The starting design was a 69-residue minibinder modelled against an M23 family metallopeptidase from Brucepastera parasyntrophica, or possibly one domain of it.

Target sequence: MALFILLPDEMVADIVSYEKNKFSVYMPRNTSVYPLYKGMVASVQYDDIDGVFISIQTRDITIWYTNLTRALIQSSRKTVINTDELIAYSGMTGAIREPQLGIRIESAEDSDRDYTIYLITGKSLK

Starting design: MRNLRKERRRAREYAEVLRENARYVRRYARRFKNPGSRLRIRLEGVDIIFRRGRIFLRVGDEEYEVLLP

This is the structural model for those sequences.
Amino acid sequence: MALFILLPDEMVADIVSYEKNKFSVYMPRNTSVYPLYKGMVASVQYDDIDGVFISIQTRDITIWYTNLTRALIQSSRKTVINTDELIAYSGMTGAIREPQLGIRIESAEDSDRDYTIYLITGKSLK
Amino acid sequence: MRNLRKERRRAREYAEVLRENARYVRRYARRFKNPGSRLRIRLEGVDIIFRRGRIFLRVGDEEYEVLLP
């Protein structure tokens, strides 16, 4: 549901994946980012590859939101974040060449499963 | 060189996921029903295209419409 809200109402949008459990949502910088699923903030950090990023743990998967302009939440809070809460603004930080929201999925329970199509199409993780 | 057999199989799998989530997927389609708009999702040689309120899968030069239940 949250991914649907992230997409522009306008002209042309692209989502591209070259490997399982990782995809890019091409969008203008500073687009509002909401969590795809309810969860708890696991990290909010920066590095040269992912730029500014947030990770949120939801059940047995962790979702990384990367290449952000700015994170609006902090990892020191032990608060459940719902899908209607603004967590970041998208950007162009890190090792990328176009404005985009990077999404990466990690699963401790089933590391061989590719969640990409399910996240994109709104399939329940339950 | 592309492996069209693998890509066609993958496209059929994507069609099944789209149908399994028809209520959610239909909301995507409605967002892109105006003539100048579209959503393209490119996954490992398969394109899922939402345009004019309809949904298509493209593999190579072949395009197939996905009909939701």
């Amino acid at each position: 549901m949250a991914l649907f809200i992230l997409l522009p109402d306008e002209m042309v949008a692209d989502i591209v994946s070259y490997e399982k459990n990782k995809f890019s949502v091409y969008m203008p910088r500073n687009t509002s980012v909401y969590p795809l699923y309810k969860g708890m903030v696991a990290s909010v950090q920066y590095d040269d590859i992912d730029g500014v990023f947030i990770s949120i743990q939801t059940r047995d998967i962790t979702i990384w939101y990367t290449n952000l302009t700015r994170a609006l939440i902090q990892s020191s809070r032990k608060t459940v974040i719902n899908t209607d809460e603004l967590i970041a603004y998208s950007g162009m930080t890190g090792a990328i060449r176009e404005p985009q929201l990077g999404i990466r999925i990690e699963s401790a329970e089933d590391s061989d499963r590719d969640y990409t199509i399910y996240l994109i199409t709104g399939k329940s993780l339950k | 060189m592309r492996n069209l057999r693998k890509e066609r199989r993958r496209a059929r799998e994507y069609a099944e996921v789209l149908r399994e989530n028809a209520r959610y997927v239909r909301r995507y389609a409605r967002r892109f029903k105006n003539p100048g708009s579209r959503l393209r999702i490119r996954l490992e040689g398969v394109d899922i295209i939402f345009r004019r309120g309809r949904i298509f899968l493209r593999v190579g030069d072949e395009e197939y419409e996905v009909l939701l239940p």

All structures and effects described here were computed rather than measured, and real binding may differ.

The binder's first strand paired with the target's strand, with binder R38, R40 and R42 making backbone hydrogen bonds along target M11 to S17. Its first helix lay across the target's helices, placing binder Y24 and Y28 against target F4, and binder Y14 and V17 against target I117. Salt bridges joined binder R31 to target D9, binder R38 and R40 to target D14, and binder E20 to target K123.

## Candidate 1: R31Q and R40H

Predicted affinity for the R31Q and R40H variant went down. Besides their salt bridges, the arginines had made hydrogen bonds to the target's backbone, in R31's case at F4, L7 and P8. Shorter, largely neutral side chains probably suited this acidic stretch less well, but the variant could not be placed reliably, leaving its contacts unknown.

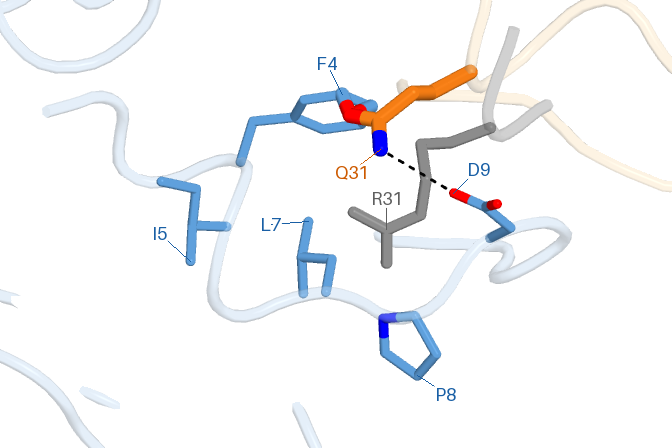
R31Q near target F4, L7, P8 and D9, with the old side chain gray, the new one orange and target residues blue. Each close-up shows one of several predicted models, with close polar atoms joined by dashes; only those that persist from model to model count as bonds in the text.

## Candidate 2: R40H and L43W

For R40H with L43W, the predicted call was much weaker binding. Binder L43 had rested against target I117, and R40 had paired with target D14. No dependable complex emerged. Since R40H appeared in both candidates so far, the steeper fall hinted that tryptophan was too bulky at the strand's end.

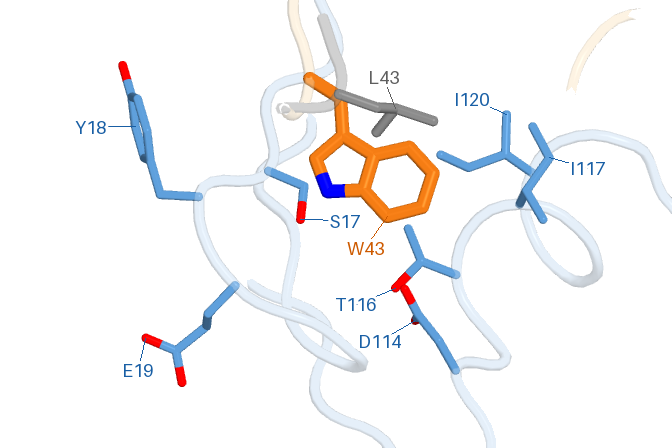
L43W, laid onto the earlier design's pose, near target S17, D114, I117 and I120.

## Candidate 3: Y24F and L39Y

The binder bearing Y24F and L39Y was predicted to fall far short of the starting design. Y24F removed a hydroxyl from a residue that had hydrogen-bonded to the backbone of target M1 and F4. L39Y put a large, polar-tipped ring where leucine had nestled among target L7, A13 and I15. Either could have hurt, and the modelled placement was too uncertain to say which.

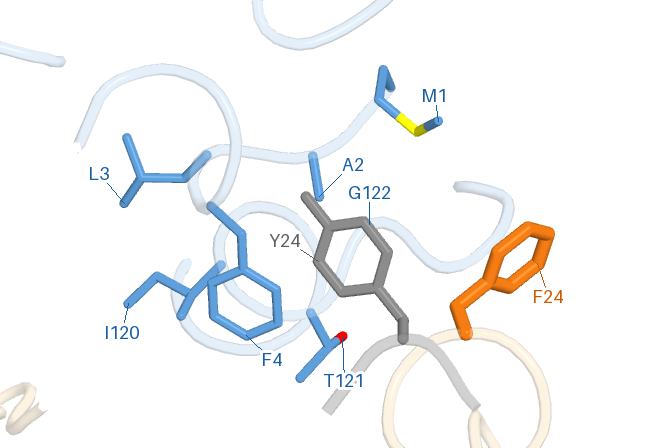
Y24F near target M1, F4, T121 and G122.

## Candidate 4: F32H and L39M

Modelled binding after F32H and L39M was reduced. Binder F32 had covered target L7 and A13, whereas histidine only grazed target M11. Binder M39 still met target A13 and I15 but lost L7, as did binder Y28. Uncovering that hydrophobic leucine plausibly outweighed the contacts binder E44 gained with target S17 and E19.

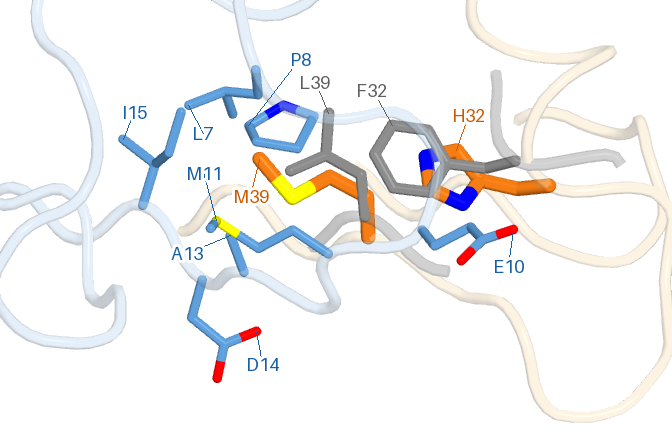
L39M and F32H near target L7, M11, A13 and I15.

## Candidate 5: R38K and R40V

Predicted affinity dropped sharply with R38K and R40V. Both arginines had paired with the target's strand and formed salt bridges to its D14. Lysine kept the charge with less hydrogen-bonding capacity, while valine gave it up. That may have loosened the pairing, though there was no trustworthy structure to check.

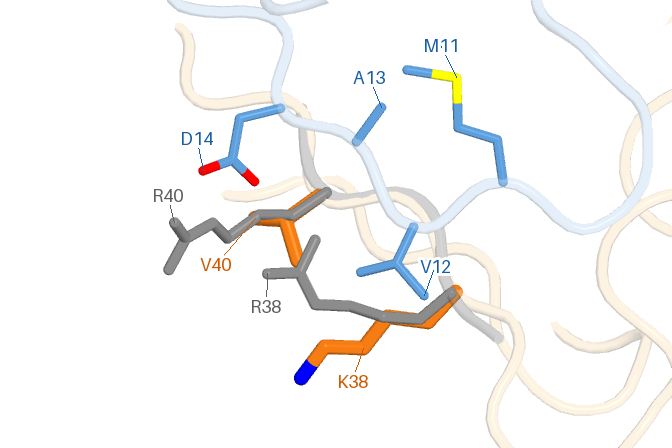
R38K and R40V beside target M11, V12, A13 and D14.

## Candidate 6: R38Y and E44F

Next came R38Y with E44F, and the prediction was a large loss of binding. E44F removed a negative charge near the target's acidic D114, but R38Y removed a positive partner for target D14. The binder found no convincing position, so the effect of each ring remained unclear.

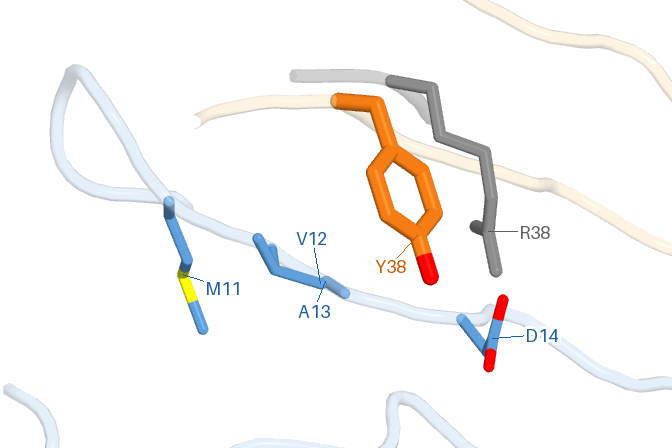
R38Y beside target M11, V12, A13 and D14.

## Candidate 7: R38K and E44I

The binder carrying R38K and E44I was predicted to perform about like the starting design, which remained the best so far. Unlike the glutamate, binder I44 made a backbone hydrogen bond with target S17 and lay against target Y18, E19 and K20. Binder K38, however, lost arginine's bonds and merely brushed target V12. A gain at one end of the strand may have cancelled a loss at the other.

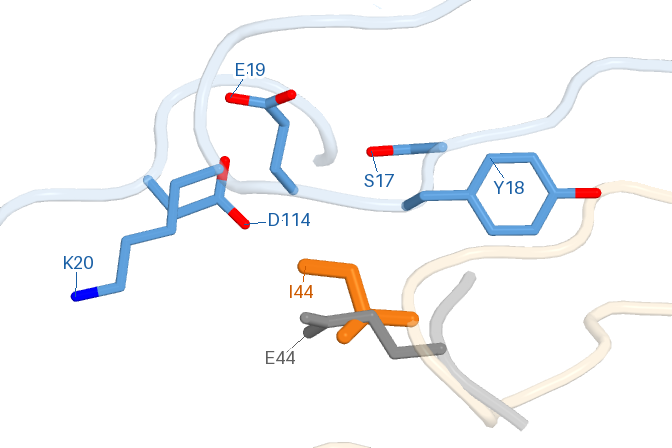
E44I near target S17, Y18, E19, K20 and D114.

## Candidate 8: N34S and E44Q

Computed binding after N34S and E44Q was greatly improved. Glutamine replaced the like-charge encounter with target D114 with a hydrogen bond, paired its backbone with target S17, and leaned on target Y18 and E19. Binder position 34 made no steady target contact before or after, so E44Q seemed the likelier cause, although it was never tested alone. Both mutations were carried forward in the new best design so far.

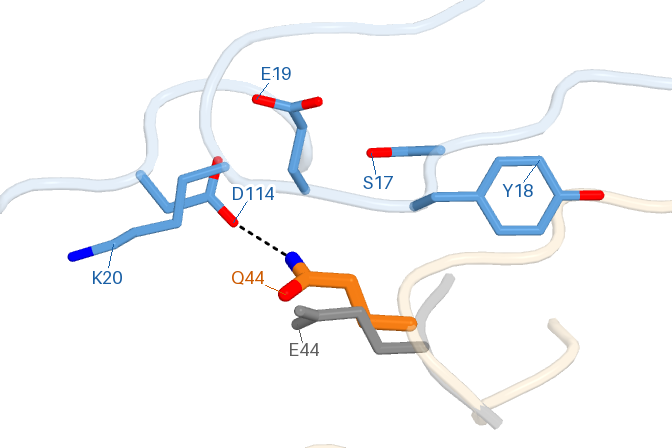
E44Q near target S17, Y18, E19 and D114.

## Candidate 9: V25L and R40M

Predicted affinity for the V25L and R40M variant fell below that of candidate 8. Binder M40 kept the backbone pairing and touched target D14, but could form no salt bridge. Binder V25 had only skimmed target T121, while leucine reached target F4. Binder V17 and Y24 both lost target T121, suggesting that the larger residue had shifted the helix.

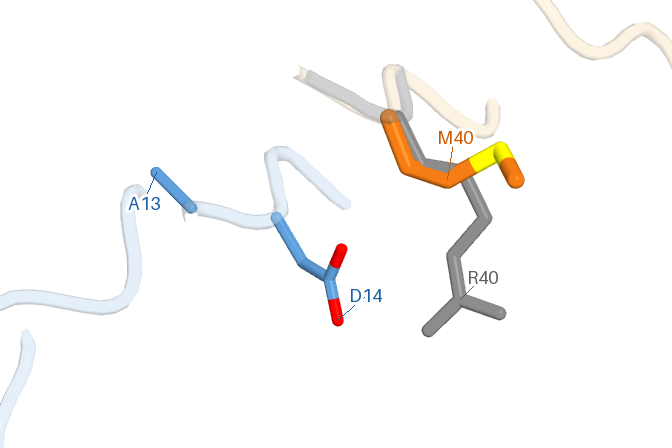
R40M beside target A13 and D14.

## Candidate 10: G36R and L43A

With G36R and L43A, the predicted call was a steep reduction in binding. In the best design so far, binder L43 sat against target I120, whereas alanine scarcely reached target S17. Binder R36, like the glycine before it, made only glancing contacts. Lost hydrophobic packing at position 43 was a plausible cause, though replacing a flexible loop glycine could also have been costly.

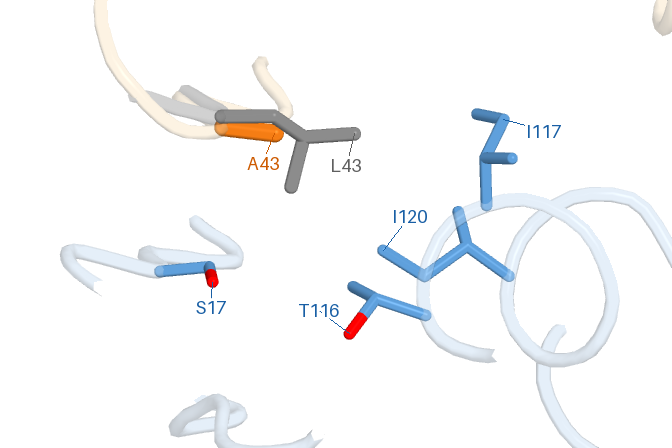
L43A near target S17, T116, I117 and I120.

## Candidate 11: R31D and R38Q

The binder bearing R31D and R38Q fared far worse in prediction than the best design so far. R31D put a negative charge where arginine had paired with target D9, and R38Q neutralized a partner of target D14. The new contacts could not be resolved, but a poorer charge match was a reasonable explanation.

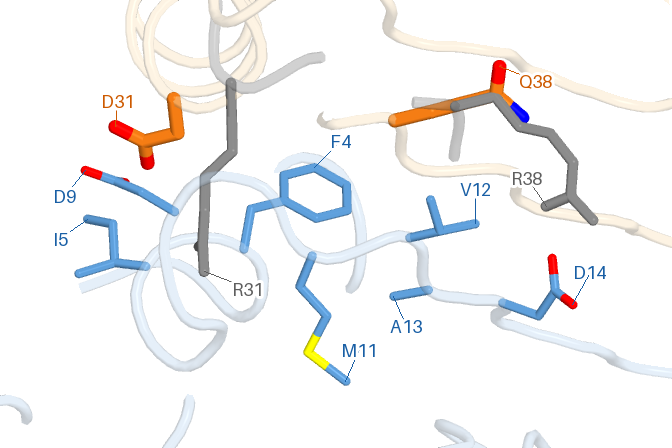
R38Q and R31D near target F4, D9, V12 and D14.

## Candidate 12: N21E and R42L

Binding after N21E and R42L was predicted to improve. Binder N21 had simply touched target K123, while glutamate added a salt bridge to it and contact with target T121. Binder L42 kept the backbone bonds to target I15 and S17, which needed no arginine side chain. Elsewhere, binder Y28 gained a hydrogen bond to target F4's backbone, while binder R40 lost its salt bridge. The new charge pair may have helped, but neither mutation was isolated. Both joined the best design so far.

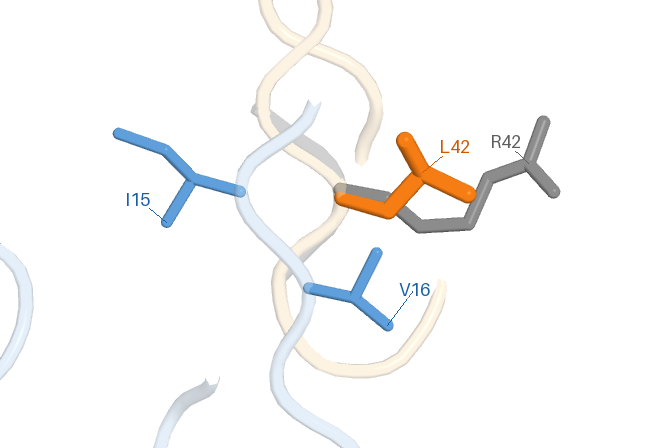
R42L beside target I15 and V16.

## Candidate 13: F32M and L43Y

Predicted affinity for the F32M and L43Y variant went down steeply. Binder Y43 kept leucine's contacts with target T116 and I120, added S17 and I117, and hydrogen-bonded to target D114. Yet binder M32 let go of target L7 and A13, and binder Y28 lost its hold on target I120. The richer contacts at one site apparently could not repay those losses.

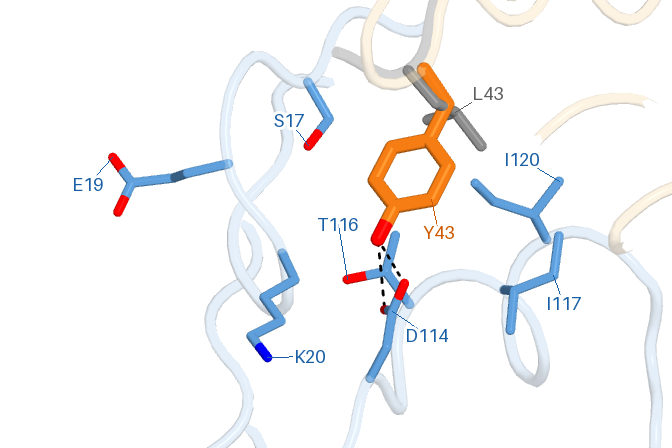
L43Y near target S17, D114, T116, I117 and I120.

## Candidate 14: S37E and I41L

The prediction for S37E with I41L was much weaker binding. Binder S37 had touched target M11, and binder I41 had fitted against target I15 and I120. With no reliable placement, contacts could not explain the result. Extra negative charge near an acidic stretch and the loss of isoleucine's strand-favoring shape were both possibilities.

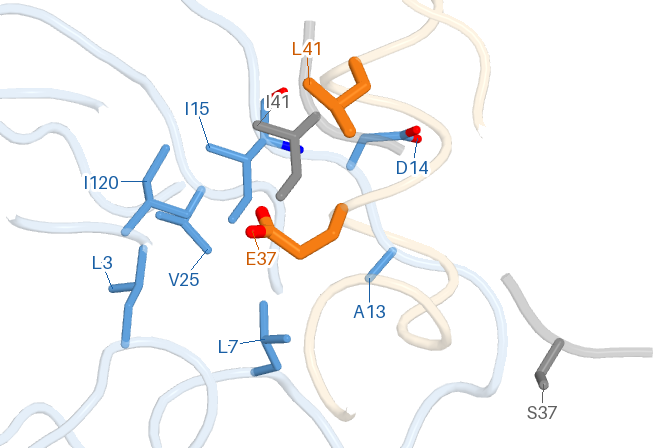
S37E and I41L, laid onto the earlier design's pose, near target L7, D14, I15 and I120.

## Candidate 15: Y28F and R40K

The binder with Y28F and R40K was predicted to trail the best design so far by a wide margin. Lacking the hydroxyl, binder F28 still touched target F4 and L7, but lost the hydrogen bonds to the target backbone at F4 and I120, along with packing against L3 and I120. Binder K40 slipped out of strand pairing, and binder E21 lost its salt bridge. Both helix and strand seemed to have loosened.

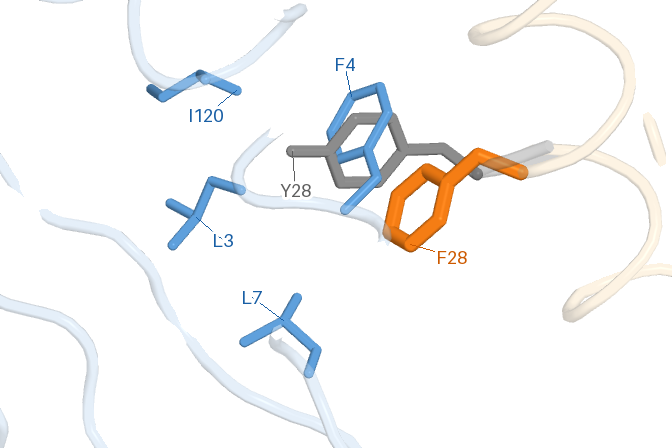
Y28F among target L3, F4, L7 and I120.

## Candidate 16: Y24L and Q44G

Expected binding after Y24L and Q44G was reduced. Binder L24 traded tyrosine's contact with target G122 for A2, F4 and T121. Binder G44 kept only a faint touch on target S17, giving up glutamine's hydrogen bonds and packing. That looked the likelier cost, though the two effects were not separated.

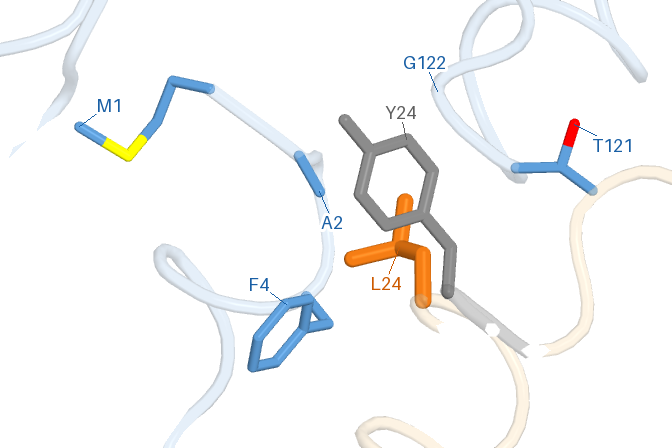
Y24L near target A2, F4, T121 and G122.

## What this target wants from a binder

The best design overall was candidate 12, which carried N21E, N34S, R42L and E44Q and was predicted to bind far better than the start.

Final design: MRNLRKERRRAREYAEVLREEARYVRRYARRFKSPGSRLRILLQGVDIIFRRGRIFLRVGDEEYEVLLP

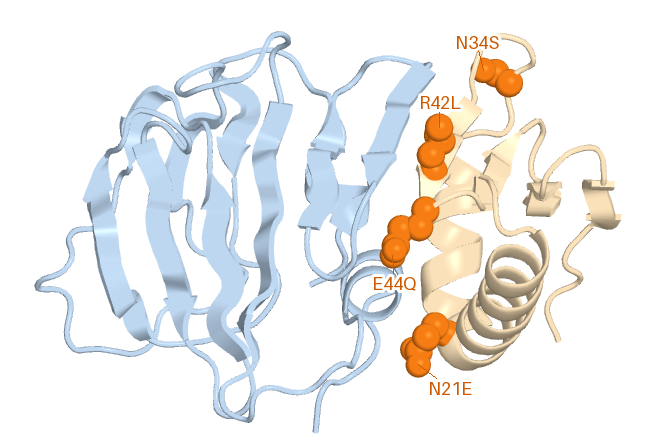
The final complex, with the target pale blue, the binder pale orange and side chains that differ from the start as orange spheres.

The predictions favored a binder strand paired along target M11 to S17, ending in a neutral hydrogen-bonding residue, Q44, beside target D114. They favored hydrophobic cover for target L7, I15 and I120 from binder Y28, F32, L39, I41 and L43, with the tyrosine's hydroxyl available to the target backbone. The preferred design kept arginines at binder positions 31, 38 and 40, near target D9 and D14, and offered glutamates at 20 and 21 to target K123. Binder position 42 bonded through its backbone and accepted leucine.

The predictions disfavored variants that uncovered target L7, put a very small or aromatic residue at binder position 43, or added acid at binder positions 31 or 37. Replacing binder R31, R38 or R40 never brought a predicted gain. Because every candidate carried two mutations, these preferences for single positions remained inferences.